# Reading the interface between a minibinder and SoxS

A tryptophan stands out on one helix of SoxS, a DNA-binding transcriptional regulator from Enterobacterales. Around it lie alanines, leucines and several polar or charged residues, and together they form the site for a 64-residue minibinder.

Target sequence: MTTQGQHQLLVDALIQWIEQNLDKRILIDDIAERAGYSKWYLQRLFKEVTGYNLAAYVRRRRLIRAAAELQRSNKKIMEITLQYGFDSQQTFSRAFKRRYGTSPGSYRQRAEGQGGERHVGPQLAPI

Starting binder sequence: ESLYERLQRELRDAQRFLEILRRLYRQAKARGDEETAAKLLSYVKHPEEVVKRYKQKIKEVAAQ

The predicted pose of the binder on its target:
């Protein structure tokens, strides 16, 4: 009980820190190095506390952030690719399509068409 | 990106993680939760060593 709760605190700190760095080119190995722990320890601890693989968690969060960026900005797809830590536009597009069912470019165009004048489909969509 | 700029960025990343843990430690101390505070203190030592290493490396690079 006490040990699990204390491991939760470290994992919560790790998650908070990861969320602050999703729009940076930082690798899972870099996360462990900056936190001062072995990669194996952090991955094991993260899985034990959350039930999720750390690398998969970070990749999923980056795709979600990238999707929001596609809707809220006119940044080139390559800029968003690099901003969220993907090695190439091809890799980003493949991962994105796997999650969202369409390419990043098509995703942006659907959102613009559905949102009318950029997130103003219901006229009160916040940015 | 120069080596110096990279080390500075990496130092800032490590410092942010350390700051999160130190805040949690201070909160545990403030509420008298000594068991949680002791555990957080053990967690803090790892990023503290990372920060020390980056500061030393930056100092060495700056001296060149």
């Amino acid at each position: 009980m006490t040990t699990q709760g204390q491991h939760q605190l470290l994992v919560d700190a790790l998650i908070q820190w990861i969320e602050q760095n999703l729009d940076k080119r930082i690798l899972i190995d870099d996360i462990a190095e900056r936190a001062g722990y072995s990669k194996w320890y952090l991955q094991r601890l993260f899985k034990e506390v959350t039930g999720y693989n750390l690398a998969a968690y970070v990749r999923r969060r980056r795709l979600i952030r990238a999707a929001a960026e596609l809707q809220r900005s006119n940044k080139k797809i390559m800029e968003i690719t690099l901003q969220y830590g993907f090695d190439s536009q091809q890799t980003f597009s493949r991962a994105f399509k796997r999650r969202y069912g369409t390419s990043p470019g098509s995703y942006r165009q659907r959102a613009e068409g559905q949102g009318g004048e950029r997130h103003v489909g219901p006229q009160l969509a916040p940015i | 990106e120069s080596l110096y700029e990279r080390l500075q960025r990496e130092l800032r990343d490590a410092q942010r993680f350390l700051e999160i843990l130190r805040r949690l430690y201070r909160q545990a101390k403030a509420r008298g939760d000594e068991e949680t505070a002791a555990k957080l203190l053990s967690y803090v030592k790892h990023p503290e060593e990372v920060v020390k290493r980056y500061k030393q490396k930056i100092k060495e690079v700056a001296a060149q």

Nothing here is measured: every structure and every outcome is a computational prediction.

The binder's first helix lies against target A13, Q16, W17 and R34. Its second runs from target Q6 and L9 to the stretch from E33 to Y37. Each round tests one replacement against the reference, meaning the best design so far.

## 1. I20N

Does I20N leave binding unchanged? No, predicted binding goes down sharply. Binder I20, on the first helix, rests against target A13, Q16 and W17. With asparagine there, the binder has no reliable placement, probably because a small polar amide is a poor cover for a methyl group and an aromatic ring.

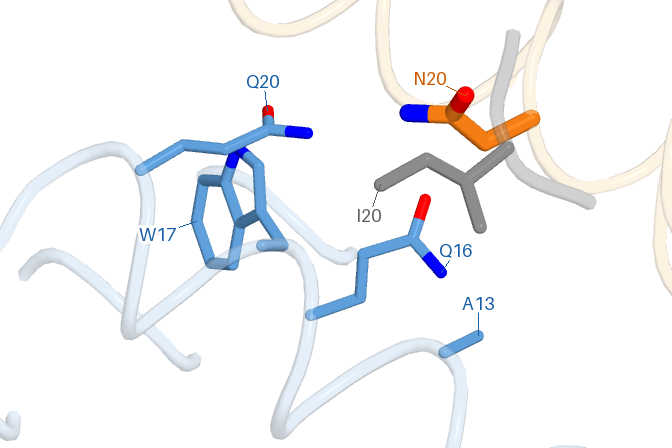
I20N overlaid on the reference pose, with the old side chain gray, the new one orange, and target A13, Q16, W17 and Q20 blue. Here and below, any dashes link polar atoms that lie close in one sampled model; some don't hold up in repeat predictions, and the text doesn't count them.

## 2. I20Q

In which direction, if any, does I20Q move binding? Downward: modelled binding deteriorates greatly. Glutamine reaches farther than asparagine, yet it too leaves the complex uncertain. Extra length apparently cannot make up for losing isoleucine's nonpolar surface beside target A13 and W17.

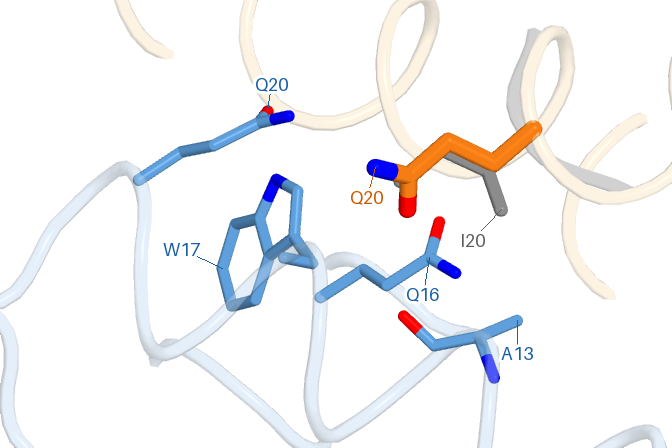
I20Q beside target A13, Q16, W17 and Q20.

## 3. H46W

What consequence does H46W have for binding? It is predicted to become much weaker. Binder H46, on the second helix, lies against the target loop at G36 and Y37, whereas the variant finds no dependable position. Packing on glycine means approaching the backbone closely, which may leave too little room for tryptophan's double ring.

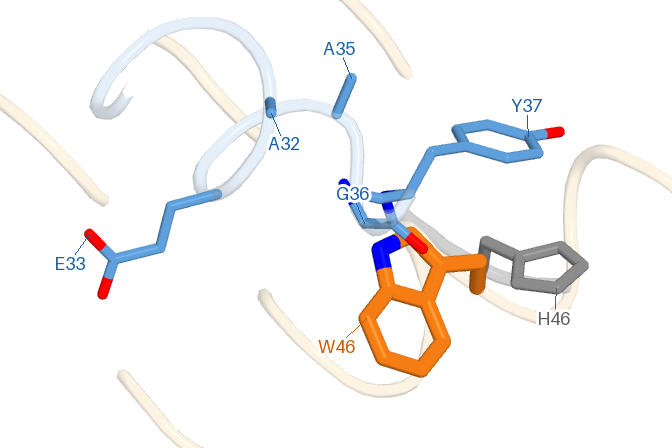
H46W overlaid on the reference pose, near target A35, G36 and Y37.

## 4. F17I

Is binding the same after F17I? No, computed binding falls steeply. Binder F17, on the first helix, spans target A13, W17 and A35, and with isoleucine the docking becomes uncertain. Both side chains are hydrophobic, so the ring's reach and flat shape seem to matter as well.

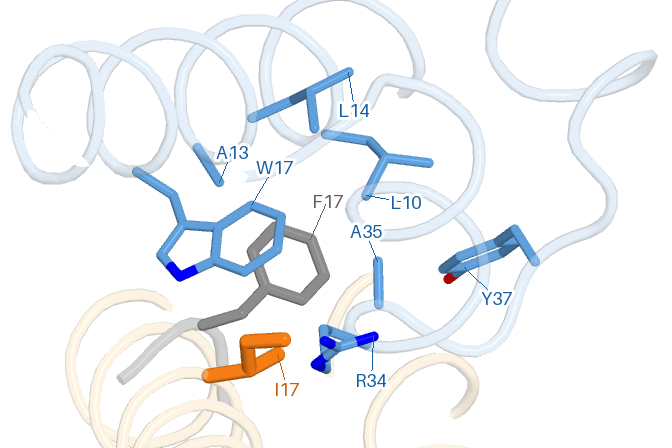
F17I overlaid on the reference pose, among target L10, A13, L14, W17 and A35.

## 5. R16Q

Which way, if at all, does binding shift with R16Q? Upward: predicted binding improves. Binder R16, on the first helix, holds a positive charge near the positive target K24. Glutamine is neutral and forms a hydrogen bond with target N21, so both relief from repulsion and the new bond may help. R16Q is carried forward into the reference.

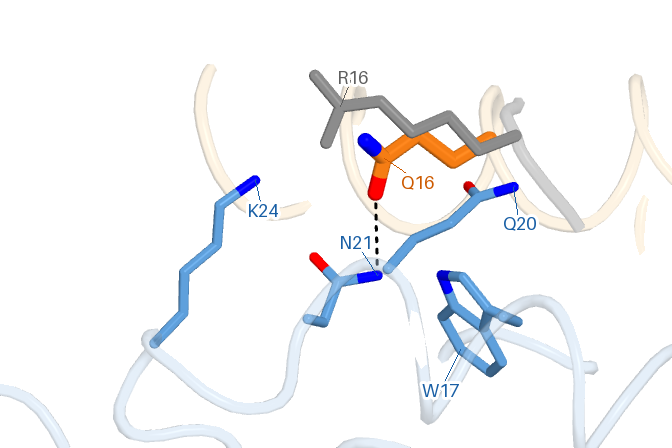
R16Q beside target W17, Q20, N21 and K24.

## 6. F17E

What does F17E do to binding? Binding is expected to become far weaker. In the new reference, binder F17 nestles among target L10, A13, L14, W17 and A35. Glutamate gives no convincing complex, plausibly because its charge would have to shed water in a hydrophobic hollow.

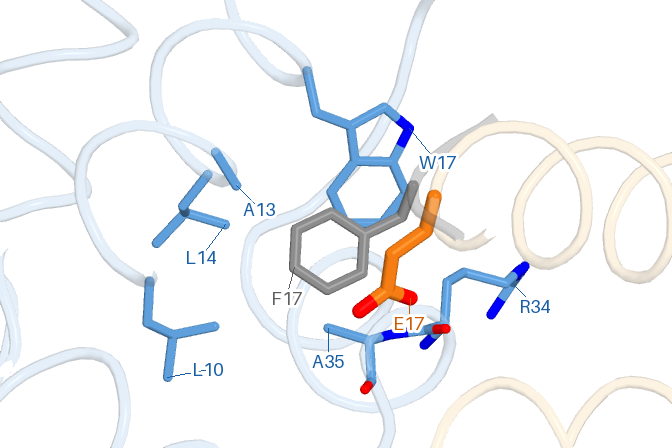
F17E overlaid on the reference pose, among target L10, A13, L14, W17 and A35.

## 7. L21F

Does L21F leave binding as it is? No, modelled binding drops a long way. Binder L21, on the first helix, touches target A13. Phenylalanine also reaches target L10, while binder Q16 gains packing with target W17 and a hydrogen bond to target Q20. These added contacts do not explain the loss, although the ring might crowd its neighbours.

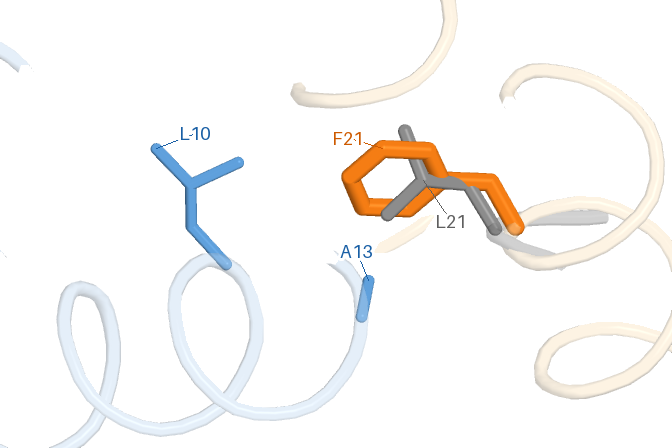
L21F beside target L10 and A13.

## 8. P47Q

In which direction, if any, does P47Q take binding? Upward: computed binding improves. Binder P47 only grazes target R34 and A35, whereas glutamine makes a hydrogen bond to the backbone of R34. Removing proline may also steady the second helix.

Elsewhere, binder E35 meets target M1, while binder L21, V50 and Y54 lose contacts with target A13, R34 and E33, respectively. The net gain therefore cannot be pinned on one bond. The reference now carries R16Q/P47Q.

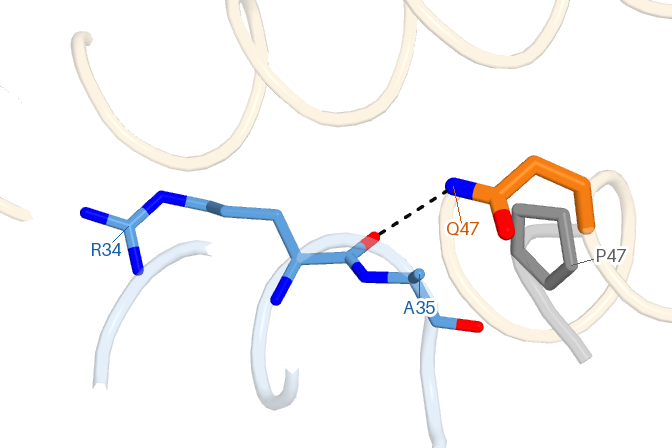
P47Q beside target R34 and A35.

## 9. R23Q

What consequence does R23Q have for binding? Essentially none is predicted. Binder R23, on the first helix, forms a hydrogen bond with target Q16, which the shorter glutamine scarcely reaches. Binder E35 also stops packing against target M1. Neither contact appears decisive, and the reference keeps arginine.

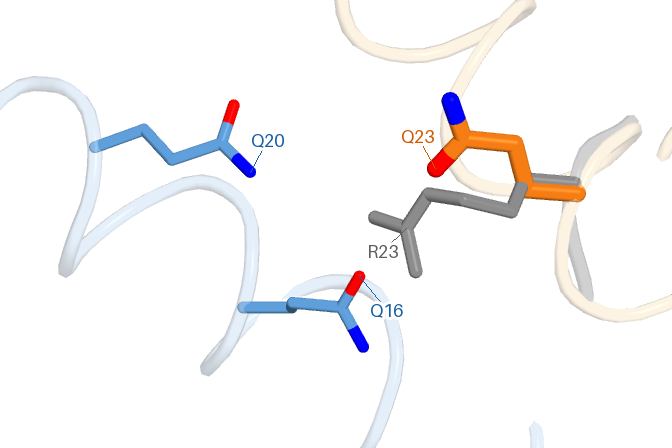
R23Q beside target Q16 and Q20.

## 10. Y43K

Is binding unchanged by Y43K? No, predicted binding goes down sharply. Binder Y43, on the second helix, lies against target Q6 and L10 and forms a hydrogen bond with the Q6 backbone. With lysine, no trustworthy arrangement emerges. A flexible, charged chain probably cannot stand in for a broad ring with a well-placed hydroxyl.

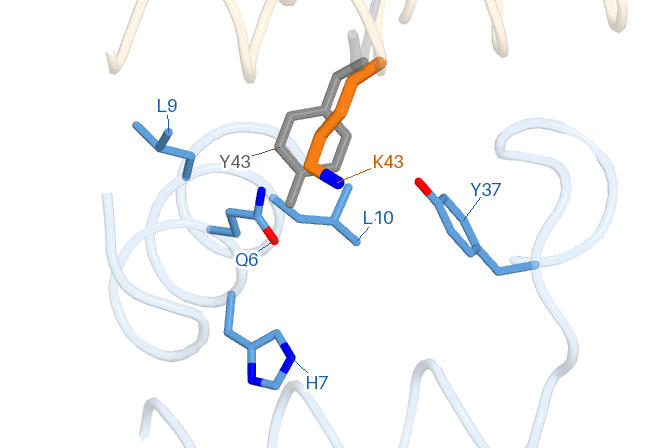
Y43K near target Q6, H7, L9, L10 and Y37.

## 11. V50Y

Which way, if at all, does V50Y move binding? Downward: modelled binding deteriorates greatly. Binder V50, on the second helix, skims target E33 through G36. Tyrosine presses against target E33, R34 and G36 and forms a hydrogen bond with the E33 backbone, while binder Q47 gains contact with target A35. The contacts leave this result unexplained; as with L21F, touching more of the target is no guarantee of a better design.

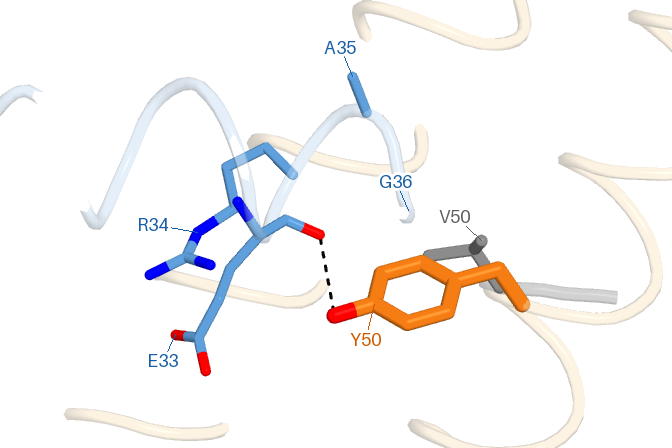
V50Y beside target E33, R34, A35 and G36.

## 12. I20A

What effect does I20A have on binding? Computed binding becomes much weaker. Binder I20 now covers target A13, Q16, W17 and Q20, and alanine leaves the binder without a settled position. Since alanine adds no polar group, the likely problem shared by all three replacements here is the loss of nonpolar bulk.

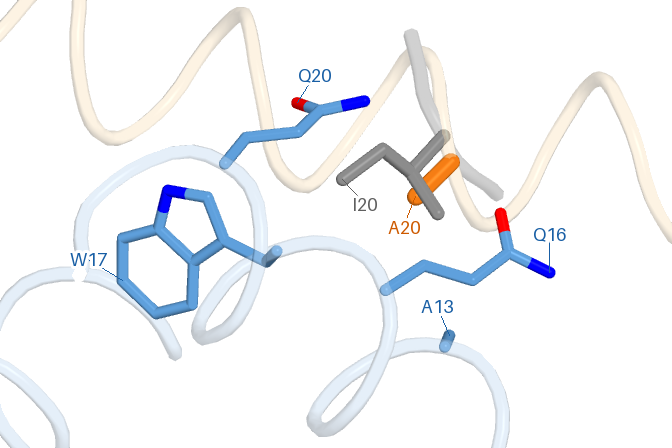
I20A beside target A13, Q16, W17 and Q20.

## 13. D13L

Does D13L leave binding unchanged? No, binding is expected to fall steeply. Binder D13, on the first helix, forms a salt bridge with target R34. Leucine touches target I26 and R34, and its backbone forms a hydrogen bond with target W17, but it cannot pair with a charge.

Binder L21 also regains target A13, and binder E10 no longer sits near the like-charged target E33. The lost salt bridge seems to outweigh all these gains.

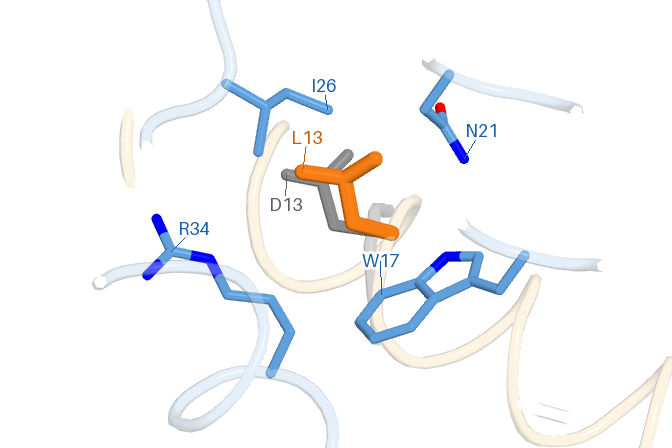
D13L among target W17, N21, I26 and R34.

## 14. K39R

In which direction, if any, does K39R shift binding? Neither: predicted binding stays about level. Binder K39, on the second helix, touches target M1, Q6 and L9. Arginine retains the latter two, while binder Y43 loses its packing against target Q6. One long, positive side chain seems about as suitable as the other, and the reference stays as it is.

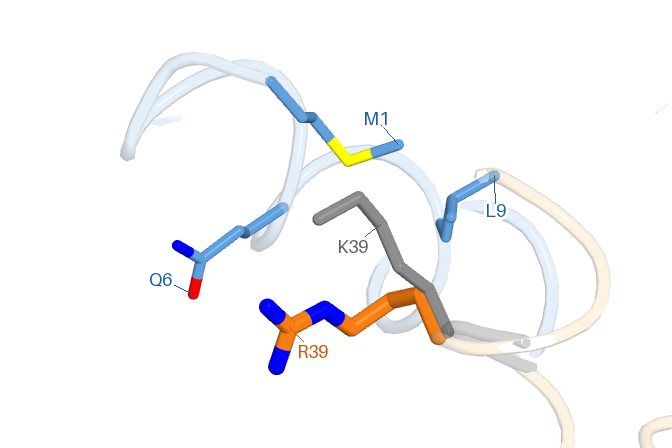
K39R beside target M1, Q6 and L9.

## 15. F17E

What does F17E do to binding now that P47Q is present? Modelled binding again becomes far weaker. Binder F17 still fills the hollow formed by target L10, A13, L14, W17 and A35, and glutamate again leaves the docking unresolved. The improvement on the second helix apparently cannot offset the loss of this ring.

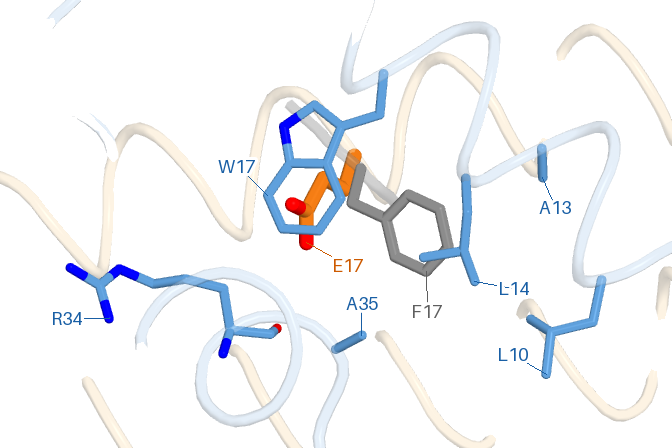
F17E overlaid on the reference pose, among target L10, A13, L14, W17 and A35.

## 16. E35F

Is binding the same after E35F? Yes, computed binding is about unchanged. Binder E35, on the second helix, touches target M1 and forms a hydrogen bond with its backbone. Phenylalanine makes no lasting contact, and binder K39 loses M1 too. Chain ends are often mobile, which may make these contacts worth little. The replacement is not kept.

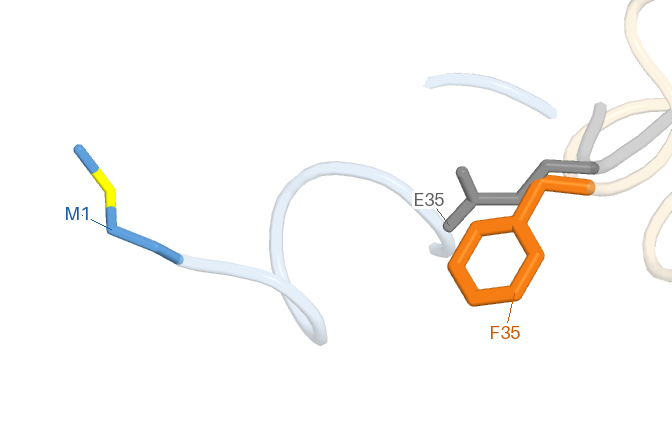
E35F near target M1.

## 17. K39V

What consequence does K39V have for binding? It is predicted to become stronger. Valine touches target M1, Q6 and L9 just as binder K39 does, so the contacts alone do not explain the gain. A compact, uncharged side chain may suit the surroundings of target L9 better than lysine or arginine. K39V joins the reference.

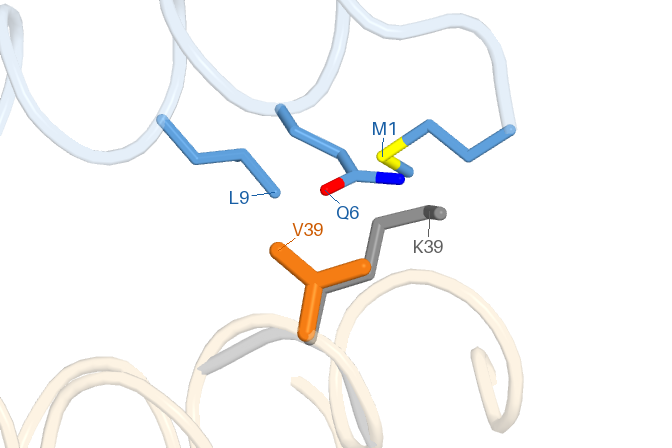
K39V beside target M1, Q6 and L9.

## What SoxS asks of a binder

The best design is R16Q/P47Q/K39V, which ranks far above the start in predicted binding and has a confidently modelled interface.

Final binder sequence: ESLYERLQRELRDAQQFLEILRRLYRQAKARGDEETAAVLLSYVKHQEEVVKRYKQKIKEVAAQ

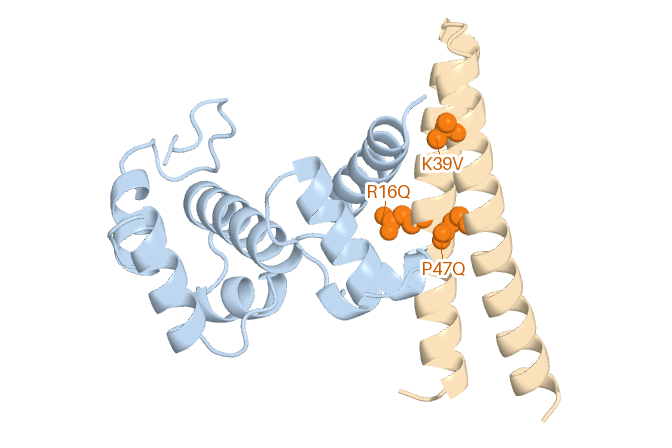
The final complex, with the target pale blue, the binder pale orange, and the side chains changed by R16Q/P47Q/K39V as orange spheres.

At the centre, the predictions favor an aromatic ring at binder position 17 and a substantial nonpolar side chain at 20, both against target A13 and W17. They also favor tyrosine at binder position 43, between target Q6 and L10, and an acid at binder position 13 to pair with target R34.

Around this core, they favor glutamines at binder positions 16 and 47. In the final model, the first forms hydrogen bonds with target W17, Q20 and N21, and the second with the backbone of target R34. Compact valine is preferred at binder position 39, while 23 and 35 tolerate the replacements tried.

The predictions argue against shrinking the hydrophobic core or making it polar, placing a positive charge beside target K24, and putting larger aromatic side chains at binder positions 21, 46 and 50, even where they add contacts.